The target is a PIN domain-containing protein from Methanobacteriaceae.

Target sequence: MIFIDSSFLISLLTENEKRNQHSVELSKNITEHRVINNLVLSETLNGIRRYNKRVDLNTIYELITQIFDIDYLGQEDYSEAVNRYNYYNGAINYSDCLILKNMEDRNINKILSYDTDFDKVKGIRRVY

Starting nanobody, numbered sequentially along the chain: EVQLVESGGGLVQAGGSLRLSCVASGISSLSLVMAWYRQPPGNERDWVATITVFITRYADSVKGRFTVSRDNAKNTLYLQMNSLEPEDTATYYCWDVLRGIWGQGTLVTVSS

A model of the two together, with the target as the first chain:
Amino acid sequence: MIFIDSSFLISLLTENEKRNQHSVELSKNITEHRVINNLVLSETLNGIRRYNKRVDLNTIYELITQIFDIDYLGQEDYSEAVNRYNYYNGAINYSDCLILKNMEDRNINKILSYDTDFDKVKGIRRVY
Amino acid sequence: EVQLVESGGGLVQAGGSLRLSCVASGISSLSLVMAWYRQPPGNERDWVATITVFITRYADSVKGRFTVSRDNAKNTLYLQMNSLEPEDTATYYCWDVLRGIWGQGTLVTVSS
Repeated sequence: MIFIDSSFLISLLTENEKRNQHSVELSKNITEHRVINNLVLSETLNGIRRYNKRVDLNTIYELITQIFDIDYLGQEDYSEAVNRYNYYNGAINYSDCLILKNMEDRNINKILSYDTDFDKVKGIRRVY
Repeated sequence: EVQLVESGGGLVQAGGSLRLSCVASGISSLSLVMAWYRQPPGNERDWVATITVFITRYADSVKGRFTVSRDNAKNTLYLQMNSLEPEDTATYYCWDVLRGIWGQGTLVTVSS
């Protein structure tokens, strides 16, 4: 399994984003089961709209739900992620701490991401 | 400017086949998300098929009969239509989903 963050998805789904071509080439090699969470979903839709006001978000949303397994995080996940946020002392933002907790629960150690902050985390392999 | 031009429409008898093409000009490549829609006479546009880098999707009414594909070297999107029925009569449009660009359309008429 591989976790995918919003930095990669926004690049993949936005034609004029600077890393679009790189993300397209990388995606051709992804054969593993693909996981995101509800925060990644929200950030991705906001990011795509910011780049392109004319995009049909209903179509993109439906495609995302068919391509990715989406974890909807609960209150317990938010509570537990605060400890990670404190441990990194703000060097990794809170929504990324939620990703780390999500990945741990799934036993996922690979993340497809352009965010170098994940390089600060032991046991996580960032794919880019 | 960027344009999508459909071709391959025409008159065909029920049970027949057609292959539609959509050629993009003014760009180096089709977007990752391309779609086919159709507009029956006097009706709204209906979704037919979508092709992405990960998956291909079809409307229930065309599953097993229609196949969408793309040739990136030719900047061309295809729709292979088999076992055509009179209810498939429509103007067919390609749509570049990520750029928000429609083609001009090609008419398909299926006679009984």

All structures and binding outcomes here are predicted from modelled complexes, and none has been measured.

The first variant carries L32I in CDR1, where the binder's Leu32 rests against target Leu12 and Val24. By the model, it is more likely to bind than the starting design and becomes the reference, the design on which further mutations are made and judged. Ile32 touches the same two helical residues, so the benefit may come from how its branched shape fits between them.

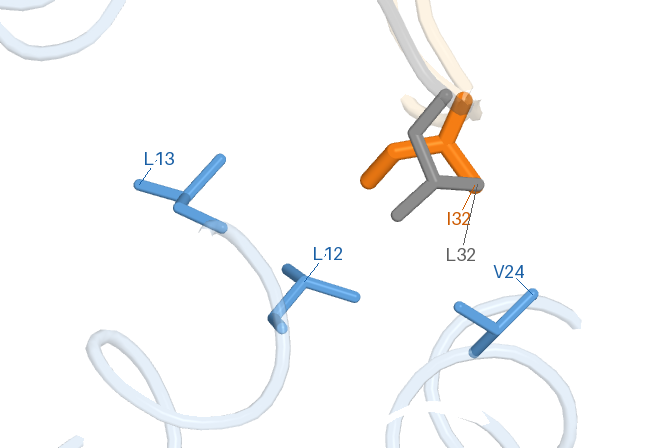
L32I is shown with the old side chain in gray, the new one in orange, and target Leu12, Leu13 and Val24 in blue. These views use one predicted model apiece and draw its polar contacts as dashes; some don't hold up in repeat predictions, and the text doesn't count them.

F54L changes Phe54 in CDR2, whose ring lies among target Leu12, Ser27, Ile30, Arg34 and Ile67. The model finds this variant far less likely to bind, and the reference stands. The nanobody cannot be placed reliably, so there are no new contacts to interpret. In this background, the interface may depend heavily on the ring's broad surface.

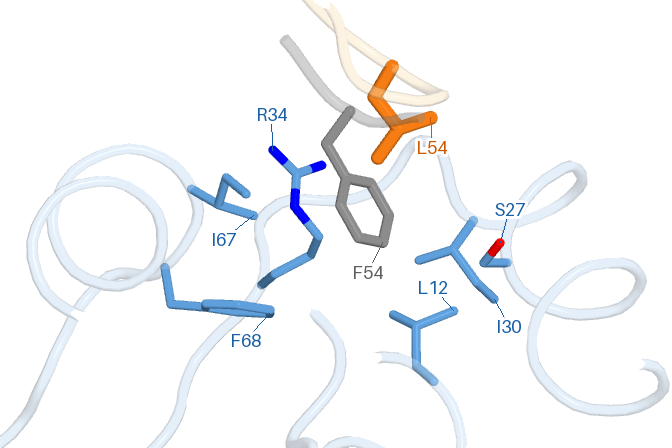
F54L is laid onto the reference pose, among target Leu12, Ser27, Ile30, Arg34, Ile67 and Phe68.

F54S replaces the same ring, with its reach from target Leu12 to Ile67, by a small polar side chain. Binding is again predicted to be far less likely, and Phe54 stays. The model settles on no dependable arrangement of the two chains. Serine presumably leaves a largely nonpolar site unfilled.

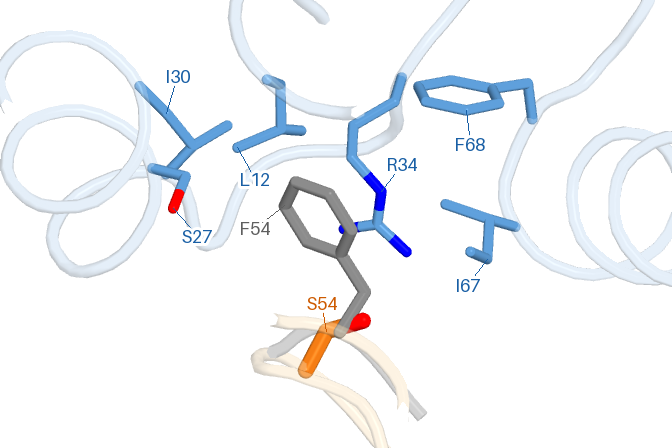
F54S is superimposed on the reference pose, with target Leu12, Ser27, Ile30, Arg34, Ile67 and Phe68.

The next variant combines V33T, R57K and R99S. In the reference, binder Val33 grazes target Leu63, Arg57 lies against target Gln66 and hydrogen-bonds to it, and Arg99 forms a salt bridge with target Glu15. The combination is far less likely to bind, by the model, and is dropped. Its position on the target is uncertain. Removing the salt bridge is a plausible cost, but the three effects cannot be separated.

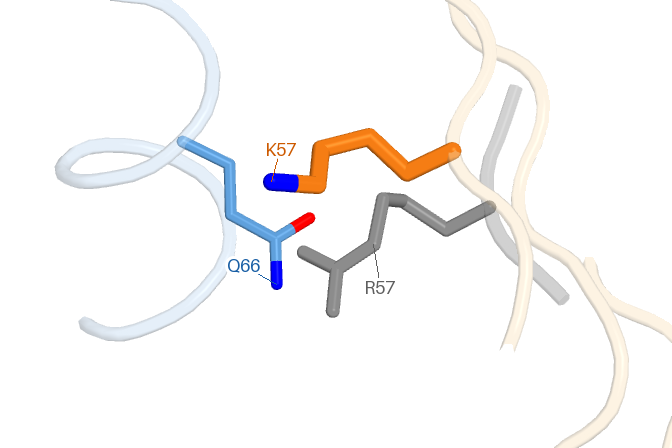
R57K, one of the three mutations, appears beside target Gln66.

R57L, made alone, exchanges the CDR2 arginine that hydrogen-bonds to target Gln66 for leucine. The model rates this variant more likely to bind, and it becomes the reference. Leu57 gives up the hydrogen bond but stays in contact with Gln66. That bond may have been worth little, and a compact nonpolar side chain may be easier to hold in place than a long, charged one.

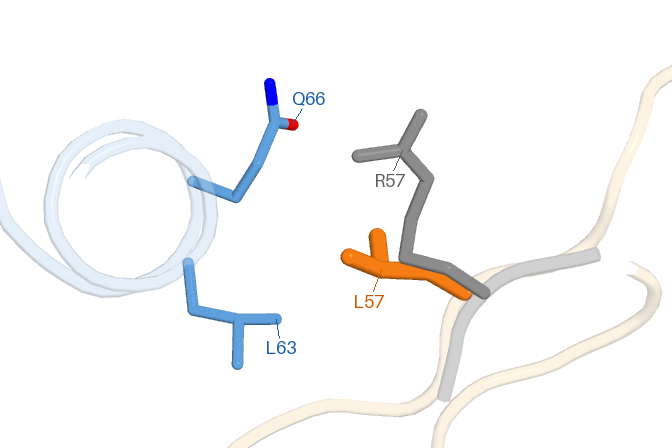
R57L is drawn with target Leu63 and Gln66.

F54N puts an amide in place of the binder's ring, which now contacts target Leu12, Ser27, Ile30, Arg34, Ile67 and Phe68. The variant is predicted to be less likely to bind and is not kept. Asn54 hydrogen-bonds to the backbone of target Ser27 and Ile30. Elsewhere, gains include a hydrogen bond from binder Ser31 to target Glu15, while Thr52, Val53 and Ile55 of CDR2 each lose a contact. The polar bonds apparently do not repay the lost packing.

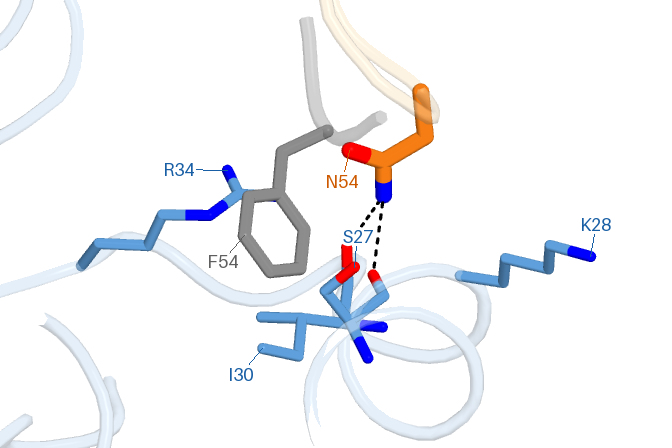
F54N is shown near target Ser27, Lys28, Ile30 and Arg34, with the old binder laid onto the new pose.

I55L alters the neighboring CDR2 residue, Ile55, which leans on target Gln66 and Ile67. The model sees essentially no change in the likelihood of binding, so the reference keeps isoleucine. Leu55 retains Ile67 and lets go of Gln66, which suggests that the nonpolar contact is the more useful one.

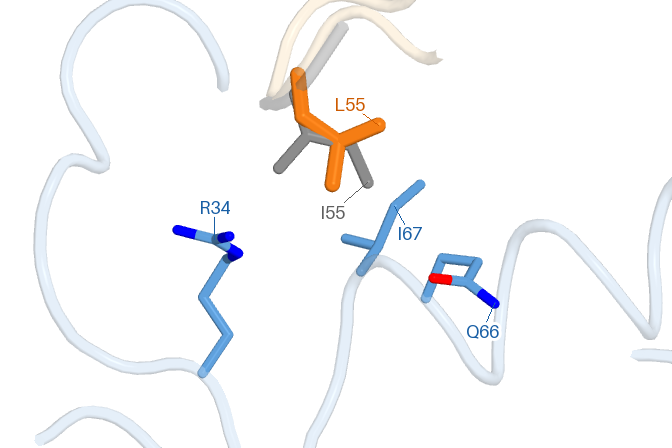
I55L appears with target Arg34, Gln66 and Ile67.

F54L is now made in the reference carrying Leu57, where the ring spans the target site from Leu12 to Phe68. By the model, binding is less likely, and Phe54 is retained. Leu54 reaches target Ser27, Ile30 and Ile67 but not Leu12, Arg34 or Phe68, and binder Thr52 loses its contact with Ile67. Leucine seems to cover too little of the site in this setting.

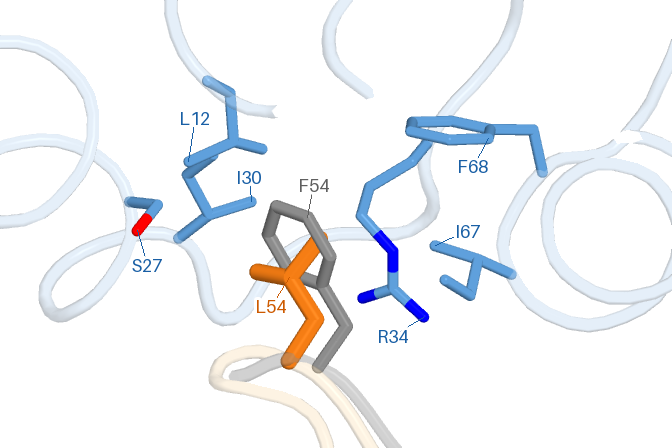
F54L is surrounded by target Leu12, Ser27, Ile30, Arg34, Ile67 and Phe68.

L57F enlarges binder Leu57, whose partner is target Gln66. This variant is less likely to bind in the model's estimate, so leucine remains. Phe57 touches target Leu63 and Ile67 as well as Gln66, and binder Val53 gains target Leu12, but binder Ile55 loses Gln66. The ring may crowd its neighbor, although the added contacts alone would not suggest a decline.

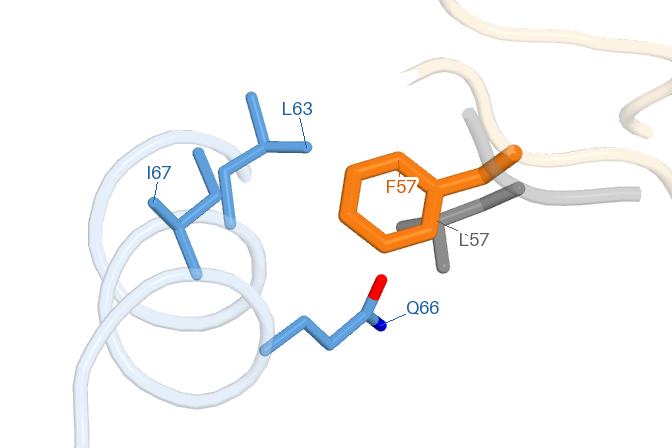
L57F is shown alongside target Leu63, Gln66 and Ile67.

S31N changes a CDR1 serine that only brushes target Glu15. The variant is predicted to be about as likely to bind as the reference, which stays unchanged. Asn31 has no consistent partner. In CDR3, Val97 and Leu98 gain contacts with target Thr59 and Ile60 respectively, while Leu98 and Arg99 lose their packing against Glu15. These shifts may roughly cancel.

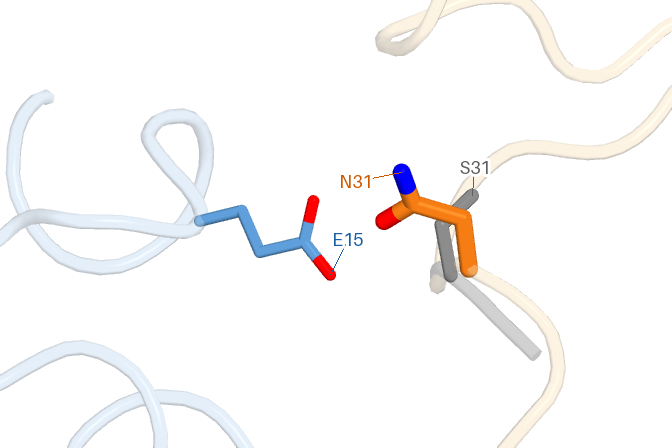
S31N is drawn near target Glu15.

F54I substitutes a branched aliphatic side chain for the ring that touches target Leu12, Ser27, Ile30, Arg34, Ile67 and Phe68. The model judges it less likely to bind, and it is set aside. Ile54 keeps only Arg34 and Ile67. Binder Thr52 loses target Ile67, while binder Val97 gains target Thr59. Nonpolar character alone appears insufficient here, with size and shape probably mattering too.

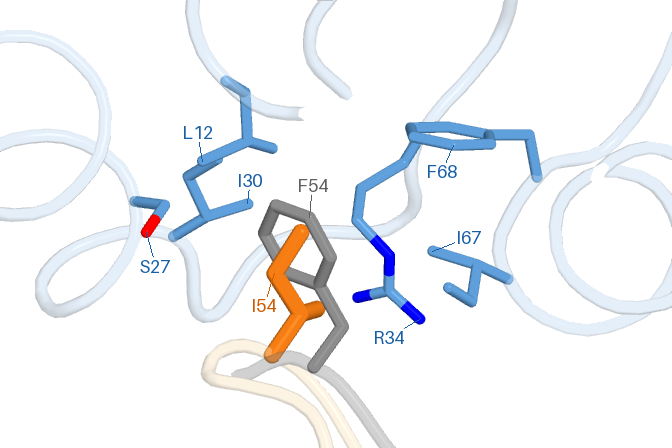
F54I sits among target Leu12, Ser27, Ile30, Arg34, Ile67 and Phe68.

T52S removes a methyl group from Thr52 in CDR2, a residue in contact with target Ile67. Binding becomes more likely, by the model, and this variant is the new reference. Ser52 lies against target Leu63, as binder Ile55 now does too. Binder Val33 reaches target Ile60, and binder Trp95 hydrogen-bonds to target Asp56. In exchange, binder Val53, Phe54 and Leu98 lose target Lys28, Leu12 and Glu15 respectively. The smaller residue may let the nanobody settle more closely on the helix bearing Leu63.

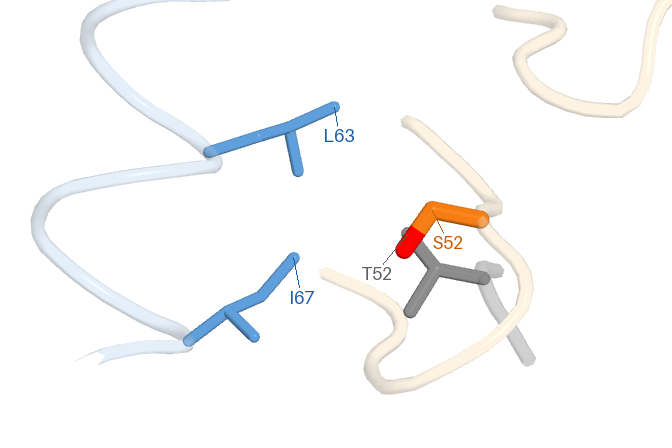
T52S is shown with target Leu63 and Ile67.

S31Y places a large aromatic residue at binder Ser31, which in this reference hydrogen-bonds to target Glu15. The model makes the variant less likely to bind, and serine stays. Tyr31 only skims Glu15. Binder Phe54 regains target Leu12, and binder Leu98 trades its backbone hydrogen bond to target Asn52 for one with the backbone of target Val55. The lost serine bond, the added bulk or both could be responsible.

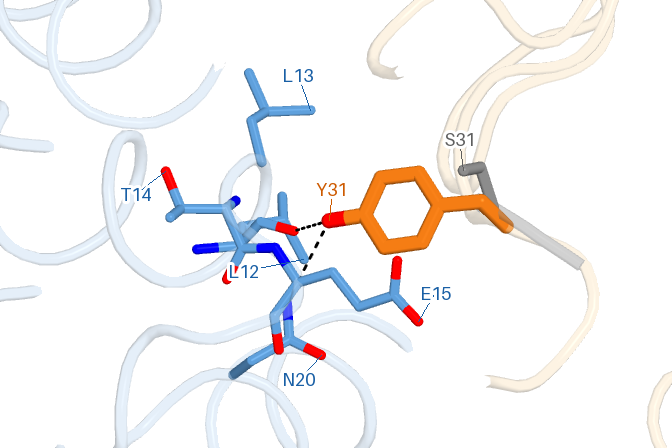
S31Y appears with target Leu12, Leu13, Thr14, Glu15 and Asn20.

I32V shortens binder Ile32, which sits against target Leu12 and Val24. The predicted likelihood of binding is about the same, and Ile32 is carried forward. Val32 keeps Val24, loses Leu12 and makes a backbone hydrogen bond to target Glu15. That bond may offset the smaller nonpolar surface.

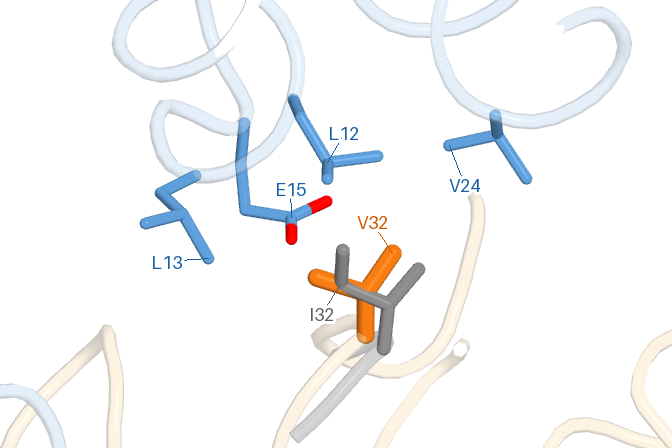
I32V is drawn with target Leu12, Leu13, Glu15 and Val24.

F54L is next made in the reference carrying Ser52, where Phe54 contacts target Ser27, Ile30, Arg34 and Ile67. By the model, the variant is about equally likely to bind, and the reference holds. Leu54 touches target Leu12, Ser27 and Ile67. Binder Ile32 moves from target Leu12 and Val24 to Leu13, binder Leu57 gains target Leu63, and binder Leu98 leaves Leu13 while gaining a backbone bond with target Val55. Since this mutation was costly in earlier backgrounds, the need for the ring seems to depend on how the surrounding loops can adjust.

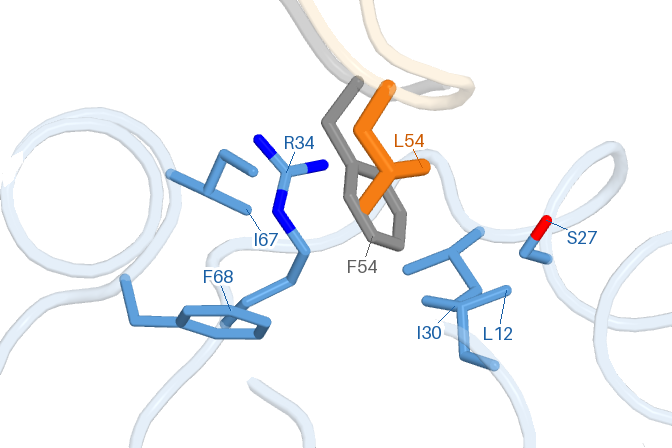
F54L is shown within reach of target Leu12, Ser27 and Ile67, with Ile30, Arg34 and Phe68 also drawn.

S31A, T50A and I55T come together in one variant. Binder Ser31 hydrogen-bonds to target Glu15, Thr50 rests on target Leu63, and Ile55 spans target Leu63, Gln66 and Ile67. The model finds binding far less likely, and none of them is kept. Ala31 and Thr55 have no lasting contacts, and Ala50 scarcely reaches Leu63. Binder Val33, Ser52 and Trp95 also lose their links to target Ile60, Leu63 and Asp56, although Phe54 gains target Leu12 and Phe68. The hold on the Leu63 helix appears to loosen, but no single mutation can be blamed.

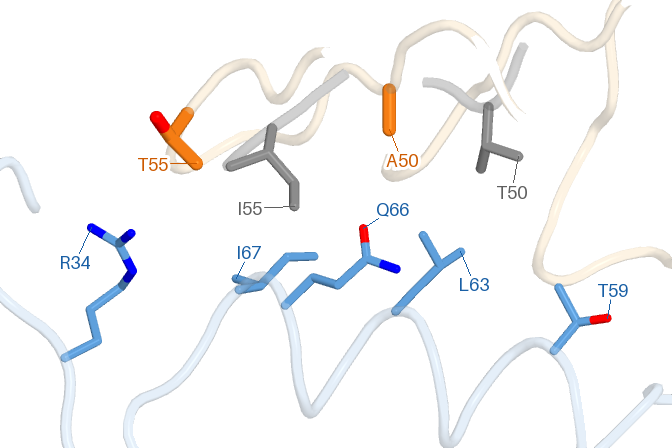
I55T and T50A are shown with target Arg34, Thr59, Leu63, Gln66 and Ile67.

L30D introduces a negative charge at Leu30 in CDR1, which has only glancing contact with target Glu15. The variant is predicted to be far less likely to bind and is discarded. Asp30 is just as peripheral. Binder Ile32, Phe54 and Leu57 gain target Leu13, Leu12 and Leu63 respectively, and binder Val33 loses target Ile60. These contacts do not explain so large a drop; repulsion from Glu15 or an altered loop shape are possibilities.

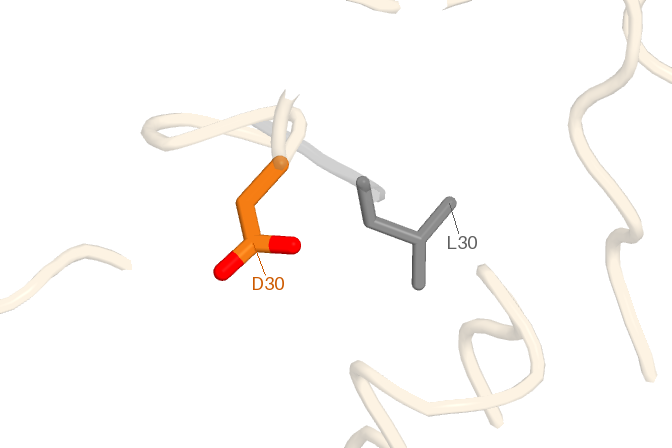
L30D is shown with no target residue close enough to be drawn.

Another variant joins L30I, L98I and I101A. Binder Leu30 and Ile101 lightly touch target Glu15 and Arg54 respectively, while binder Leu98 contacts target Leu13 and Ile60 and makes a backbone hydrogen bond to target Asn52. This variant is more likely to bind, by the model, and becomes the reference. The binder's Ile30 has no regular partner, Ala101 still grazes Arg54, and Ile98 keeps the Asn52 bond while shifting its packing to Glu15. Binder Arg99 gains a backbone hydrogen bond to Arg54, and binder Val33 loses Ile60. CDR3 may fit the target loop better, but the credit belongs to the set.

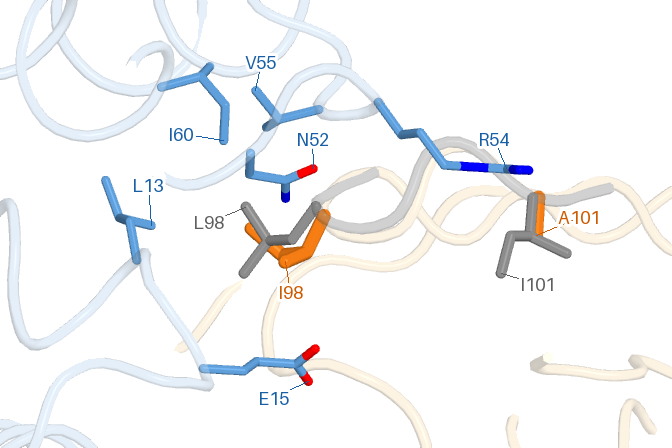
L98I and I101A appear with target Leu13, Glu15, Asn52, Arg54, Val55 and Ile60.

That variant is the best overall, carrying L30I, L32I, T52S, R57L, L98I and I101A. The model places it on the target with confidence and rates it far more likely to bind than the starting nanobody.

Final sequence: EVQLVESGGGLVQAGGSLRLSCVASGISSISIVMAWYRQPPGNERDWVATISVFITLYADSVKGRFTVSRDNAKNTLYLQMNSLEPEDTATYYCWDVIRGAWGQGTLVTVSS

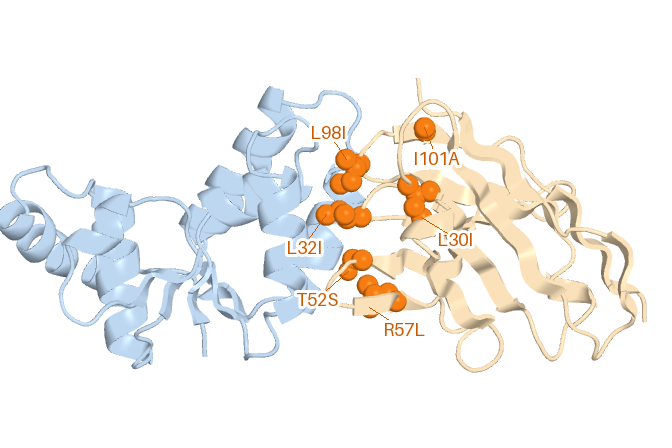
The final complex has the target in pale blue, the binder in pale orange and the side chains that differ from the start as orange spheres.

The predictions favor a binder that covers this target's helices with well-fitted, mostly nonpolar side chains. Binder Ile32 meets target Leu12 and Val24, with valine also tolerated. Phenylalanine is the most dependable choice at binder position 54, against target Ser27, Ile30, Arg34 and Ile67; leucine matches it only in the background containing Ser52. Along target Leu63, Gln66 and Ile67, the favored binder retains Val33 and Thr50 and has a small serine at 52, isoleucine or leucine at 55, and leucine in preference to arginine or phenylalanine at 57.

At the target's loops, the favored contacts are largely polar, though their individual worth is untested. Binder Arg99 and framework Glu1 form salt bridges with target Glu15 and Arg54 respectively, binder Trp95 hydrogen-bonds to target Asp56, and the CDR3 backbone from Val97 to Gly100 bonds to target Asn52, Arg54 and Asp56. On the binder, the predictions argue against polar residues or isoleucine at 54, aspartate at 30, tyrosine at 31, and combinations that trim several contacting side chains at once, such as S31A with T50A and I55T.